Fitting a nanobody to a fatty-acid binding protein

An arginine on one strand of the target put a positive charge into a site otherwise rich in leucines. That target was a cytosolic fatty-acid binding protein domain from Paragonimus, and the binder was a nanobody. All the structures and outcomes here came from computational prediction of the interface, not from measurement.

The target sequence: MSKFVGKWSLVKSENYEKLLERLGTARTARRLSAATNQDITIAMPEPDRMSIISECSLGRLERTFTLGEEFEYEDTDGVRVLALIKLEEPHKLVETQHRANTDLLIIRELRKDRMIMTVDYGEVRCVREYERQ

The starting nanobody: QVKLQQSGGGLVQPGGSLRLSCAASESIFRNSRMGWYRQAPGNQRELVATITSGGSTKYADSVKGRFTISRDNAKNTVYLQMNNLEPGDTAVYYCNLEKGVFEDFTLTYWGQGTQVTVSS

Structure prediction before any mutation:
Amino acid sequence: MSKFVGKWSLVKSENYEKLLERLGTARTARRLSAATNQDITIAMPEPDRMSIISECSLGRLERTFTLGEEFEYEDTDGVRVLALIKLEEPHKLVETQHRANTDLLIIRELRKDRMIMTVDYGEVRCVREYERQ
Amino acid sequence: QVKLQQSGGGLVQPGGSLRLSCAASESIFRNSRMGWYRQAPGNQRELVATITSGGSTKYADSVKGRFTISRDNAKNTVYLQMNNLEPGDTAVYYCNLEKGVFEDFTLTYWGQGTQVTVSS
Repeated sequence: MSKFVGKWSLVKSENYEKLLERLGTARTARRLSAATNQDITIAMPEPDRMSIISECSLGRLERTFTLGEEFEYEDTDGVRVLALIKLEEPHKLVETQHRANTDLLIIRELRKDRMIMTVDYGEVRCVREYERQ
Repeated sequence: QVKLQQSGGGLVQPGGSLRLSCAASESIFRNSRMGWYRQAPGNQRELVATITSGGSTKYADSVKGRFTISRDNAKNTVYLQMNNLEPGDTAVYYCNLEKGVFEDFTLTYWGQGTQVTVSS
């Protein structure tokens, strides 16, 4: 249904370690993350529900949410996060995370056979590119 | 390489108390969610309590009011104070460390387990 649905492999990553540092991620975890690949599976189990599964050799994370509806969670640091994920256009998925002092913006855009993920947090911009499997 | 060293536990009579400890080998502990799980023979491992790095706690319904999770970040150690123990609390207790890395993955580590036996 959505053109985002499918399996995606990371092929390019810029400033990811800087993003993790800005988020306060411990050095050990940052170094491990820099050495790994990432696969993303996007699915829509219901017309308005999306799941995003991220996997690498170190672990897995799954998020399932309703498009256009805010949802709240608490990260492992105890920081409350209020997230909103919308399909603003058929090829543009926009995620806003409201954190205590600084918002985080994730824009996923489809360009041909690529998904370009841009993450803005404070002064840091991280860009990760994925190709469809 | 995070190691979780558990201590405490043992045999206790119903109504008794025990305190479990779990020390982490790395300062990553300070930015991690810590937890205690338990597993009785033939059962699935179940959540007992969690505590975030910021101190927010969550408890299984079966232990609320009797168990208290706490942490000492200077010692990289999490504790489980278990009061008014019941035979149903008999299990192997496991310490757990989880650290989320952005929306990418969760690092997960487990301690080796500590037996708690509540005999009637």

The arginine, target R63, formed a salt bridge with E103 in the binder's third binding loop, CDR3 (numbering is sequential along each chain). Next door, binder F102 lay against the target's nonpolar L19, L23, L104, I106 and V119, while binder D104 hydrogen-bonded to target Y16, Q38 and S54 and paired with target R128. Each round made swaps in the template, the best nanobody so far.

Round 1 made F102R, E103M, D104S and T106V, and the binder was predicted to bind far worse. The swaps put a charge where a ring had met nonpolar side chains and removed both neighboring acids. No reliable pose emerged, and no single swap could be blamed.

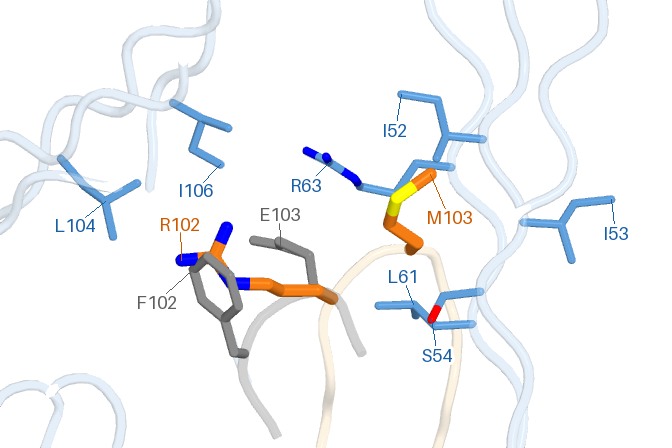
F102R and E103M overlaid on the template's pose, with old side chains in gray, new ones in orange and target residues, including R63, L104 and I106, in blue. The close-ups each come from a single predicted structure, whose polar contacts are dashed; the text goes by what most predictions agree on, which may be fewer bonds.

Bearing F29G in round 2, the binder was predicted to bind less strongly. Binder F29, in CDR1, had made no consistent contact with the target, and the variant's placement was uncertain, so the contacts offered no explanation.

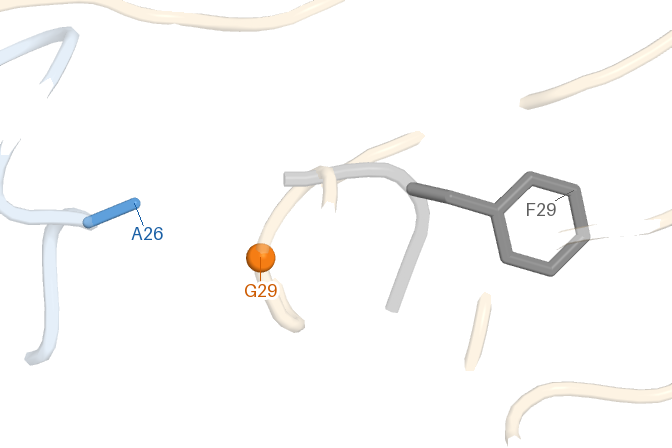
F29G overlaid on the template's pose, near target A26.

Carrying R33K, S53F, D104V and T106D, the round 3 design was expected to be a weaker binder than the template. Binder R33 and S53 had engaged the target's loop at T76 and D77, and valine could not reproduce the side-chain bonds of binder D104. Either disturbance may have mattered, but the pose was unresolved.

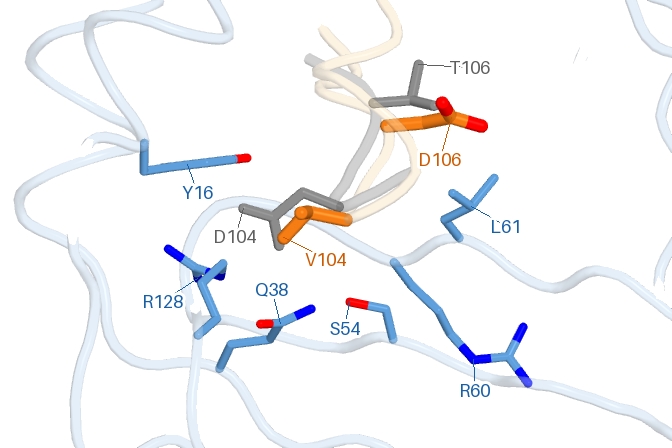
D104V and T106D with target Y16, Q38, S54, R60 and R128.

With D104R alone in round 4, the binder's predicted hold loosened. There was no dependable pose, but reversing the charge of a residue paired with target R128 plausibly turned attraction into repulsion.

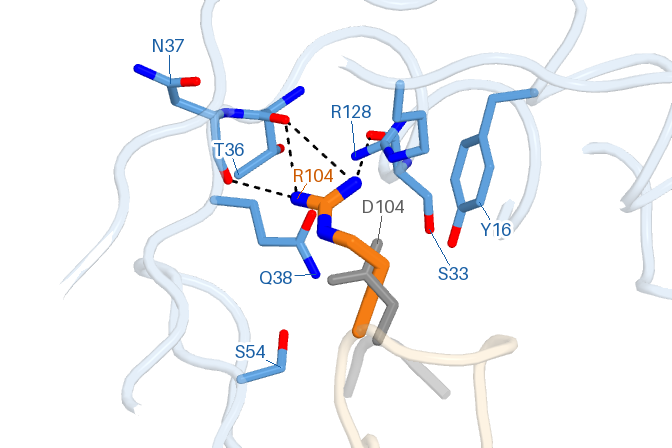
D104R with target Y16, Q38, S54 and R128.

Round 5 assessed S53Q, F102R, E103R and F105L, and computed binding was far weaker than the template's. Arginines replaced both the binder's F102 ring and the acid facing target R63, while leucine shrank a side chain that had covered target S33, C56 and L58 to R60. All looked like poor matches, though the variant could not be placed reliably.

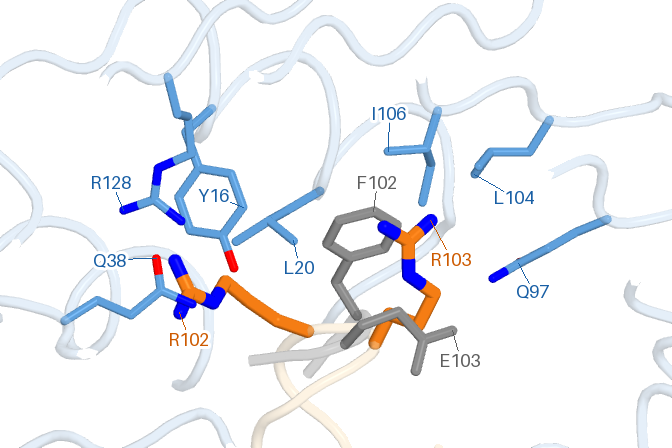
F102R and E103R overlaid on the template's pose, near target Y16, Q97, I106 and R128.

When round 6 made S32G, S53D, G54P and F102V, the binder was predicted to bind far worse. Valine offered less bulk for the target's nonpolar patch, and CDR2 acquired a rigid proline and an acid near target D77. Without a trustworthy pose, these remained only possible causes.

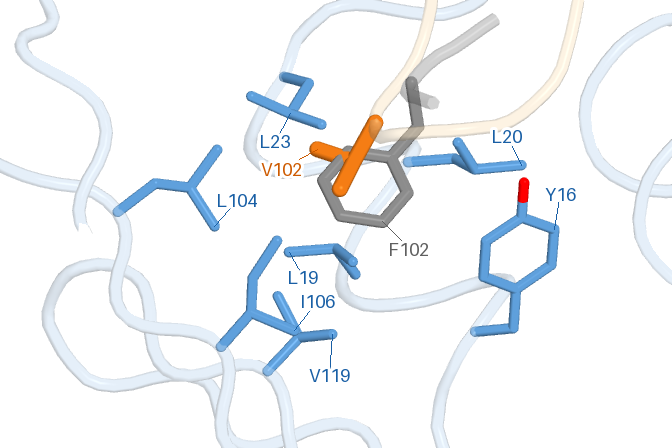
F102V with target L19, L23, L104, I106 and V119.

Bearing S53D, S56G, E103D and L107H in round 7, the binder was modelled as binding much less strongly. The pose was again uncertain. Aspartate may have been too short to reach target R63, and histidine may have suited target A29 and L32 less than leucine had.

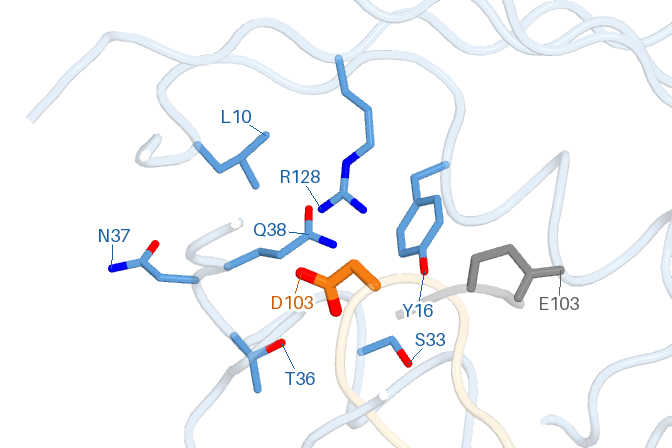
E103D overlaid on the template's pose, near target Y16, Q38 and R128.

Carrying G54N, K99E, G100H and F105Y, the round 8 design was predicted to be a far stronger binder, and it became the template. Binder N54 hydrogen-bonded to the backbone of target D77 and G78, where glycine had only brushed D77. Position 99 traded a salt bridge with target D77 for contact with T25 and A26, including a bond to the A26 backbone. Binder H100 added a hydrogen bond to target D75, and binder Y105 kept the old ring's packing while bonding to target S33. Although binder D104 lost some contact, the wider polar network probably outweighed that. Credit went to the swaps as a set.

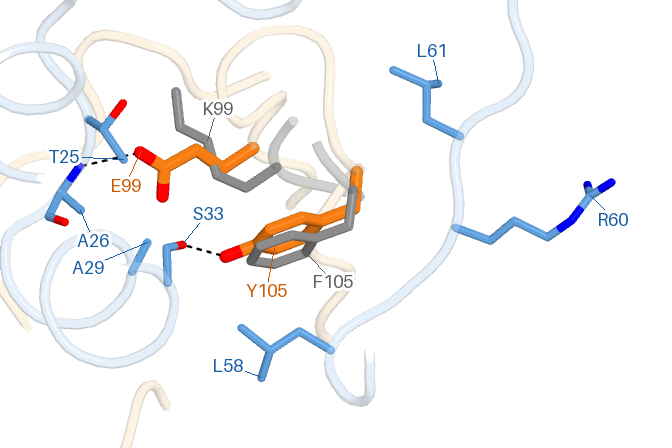
F105Y and K99E with target T25, A26, S33, L58 and R60.

With H100G in round 9, the predicted hold loosened sharply. The histidine had rested on target D75 and T76 and hydrogen-bonded to D75, and without it no clear pose was found. This template seemed to depend on that side chain.

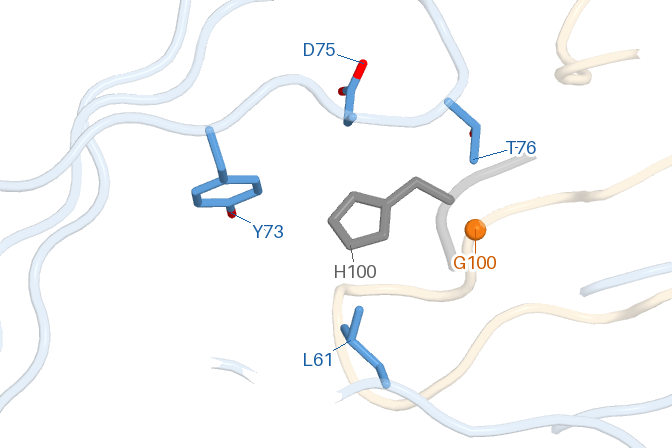
H100G with target L61, Y73, D75 and T76.

Round 10 assessed N31R, R33K, E98G and F102L, and modelled binding was far weaker. Binder N31 had bridged the target's L23 to T25 stretch and its T76 and D77 loop, a job that a long arginine may not have managed. Losing the ring at binder position 102 was another suspect, but no reliable pose was available to check either.

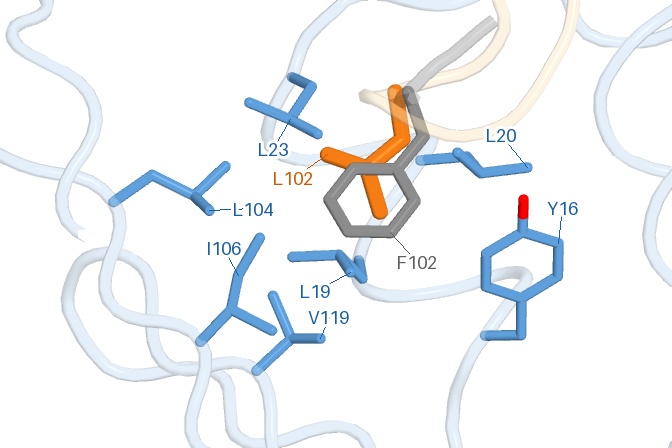
F102L with target L19, L23, L104, I106 and V119.

When round 11 made E103F, the binder was predicted to bind worse. The ring settled against target R63, Y73, Q97 and I106, but gave up the glutamate's salt bridges to R63 and R99 and its hydrogen bonds to Y73 and Q97. Some CDR1 contacts went too. Extra packing apparently could not replace charge pairing here.

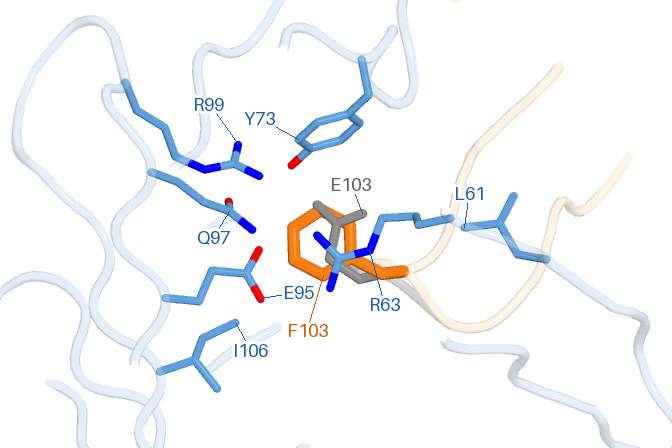
E103F with target R63, Y73, Q97, R99 and I106.

Bearing F29G in round 12, the binder was predicted to bind more strongly, and it became the template. The glycine only grazed target G24 to A26, but binder R30 gained a backbone hydrogen bond with target G24, and binder N31 gained bonds to target D75 and T76. Binder R33, H100 and E103 gave up some bonding. Glycine may have let CDR1 resettle, and because the same swap had hurt in round 2, the benefit seemed to require the round 8 changes.

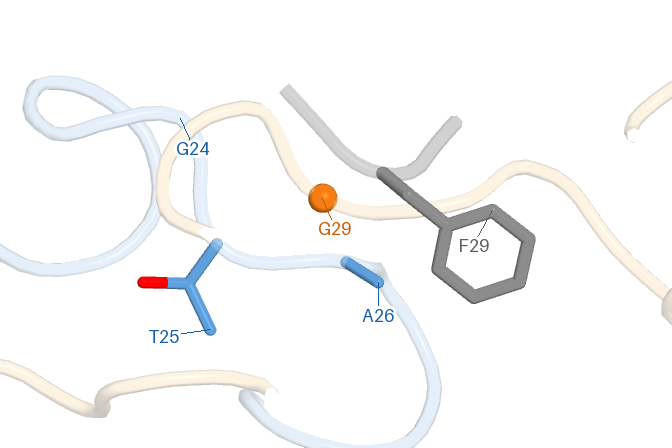
F29G with target G24, T25 and A26.

Carrying R30T, N31Y, E103Y and D104N, the round 13 design was expected to be a far weaker binder. Its new residues were well connected, with binder Y103 hydrogen-bonding to target R63, E95 and Q97. Yet the salt bridges at that position vanished, as did CDR1's bonds to target R22, L23 and D75. As in round 11, neutral contacts seemed a poor substitute for the acid, though this round did not isolate it.

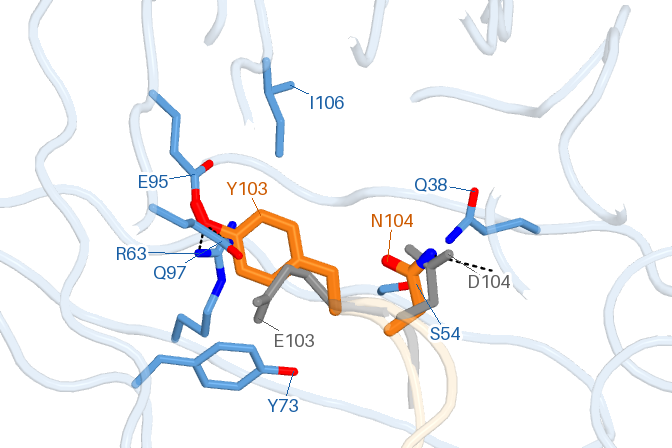
E103Y and D104N with target Q38, S54, R63, E95 and Q97.

With I28L, G29S, T106S and L107E in round 14, the computed hold loosened greatly. The serines found contacts with target T25 and R60, but position 107 lost its packing against target A29 and L58, and binder E99 lost its bond to target A26. Offering a charge to that nonpolar surface was a plausible cause, untested on its own.

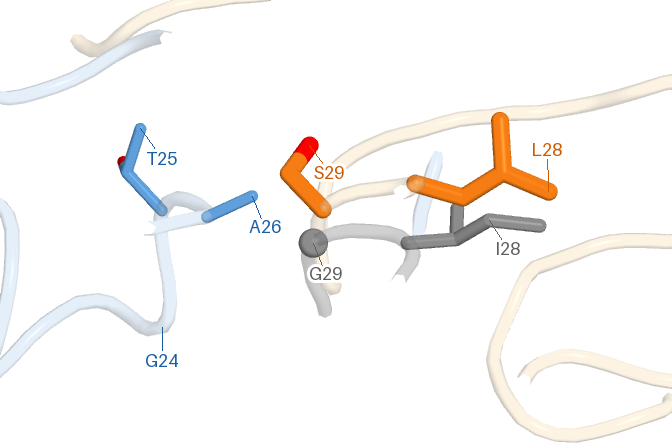
G29S and I28L with target G24, T25 and A26.

Round 15 assessed S53H, and predicted binding was about on par with the template's. The serine's hydrogen bond to the backbone of target D77 gave way to a glancing contact, suggesting that the bond was dispensable here. The swap was not kept.

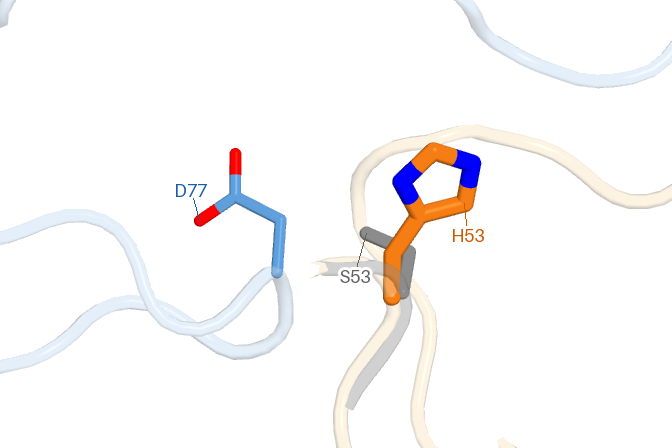
S53H beside target D77.

When round 16 made S32N, the binder was predicted to bind about equally well, and the template stood. Both side chains merely skimmed target T76 and D77, and small gains and losses elsewhere appeared to cancel.

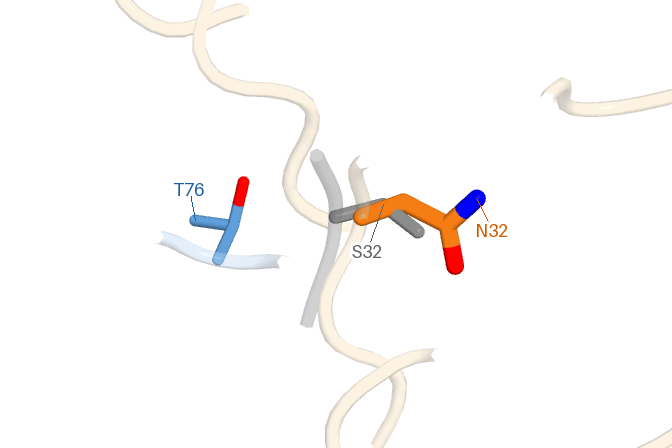
S32N beside target T76.

Bearing S56I, E98Q, H100G and T106K in round 17, the binder was predicted to bind more strongly, and all four swaps were kept. Binder I56 leaned on target G78 as binder T52 and N54 drew away from it, while the other new residues made only faint contact. The histidine's bond to target D75 disappeared, but binder R33 gained a salt bridge with target E74, and both binder R33 and N31 engaged target T76 more closely. H100G had been very costly in round 9, so its companion swaps, or the earlier F29G, may have made the histidine unnecessary.

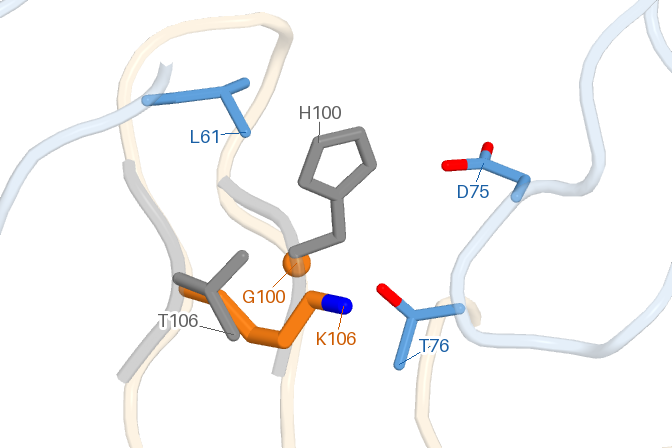
H100G and T106K with target L61, D75 and T76.

That design was the best overall, with far stronger predicted binding than the start. It carried F29G, G54N, S56I, E98Q, K99E, F105Y and T106K, with position 100 back at glycine.

The final sequence: QVKLQQSGGGLVQPGGSLRLSCAASESIGRNSRMGWYRQAPGNQRELVATITSNGITKYADSVKGRFTISRDNAKNTVYLQMNNLEPGDTAVYYCNLQEGVFEDYKLTYWGQGTQVTVSS

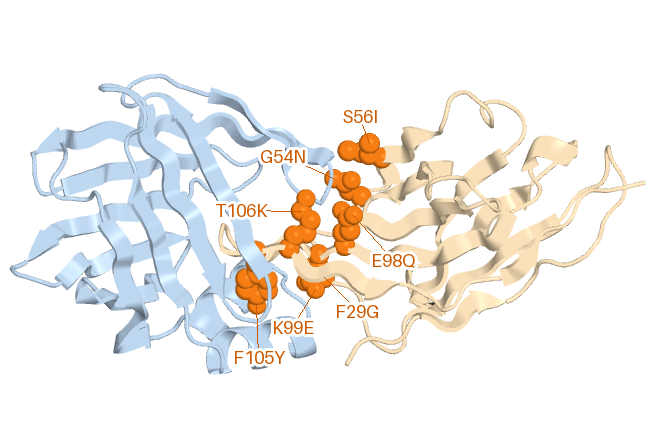
The whole final complex, with the target in pale blue, the binder in pale orange and side chains that differ from the start as orange spheres.

The predictions favored a binder whose CDR3 matched the target's mixed chemistry. That meant glutamate at 103 for target R63 and R99, and aspartate at 104 for target Y16 and Q38, both supported by single swaps. The best designs flanked these with phenylalanine at 102 on the leucine-rich patch, tyrosine at 105 by target S33, and nonpolar side chains at 101 and 107, although none of those was tested alone. Around this core, the predictions favored polar residues at binder positions 30, 31, 33 and 99, bonding to the target's loops near G24 and T76.

They disfavored arginine at 104 and an aromatic ring in place of the acid at 103, and every combination that replaced binder F102 or L107 fared much worse. Glycine at binder positions 29 and 100 depended on its surroundings, which made it worth testing again whenever the template changed.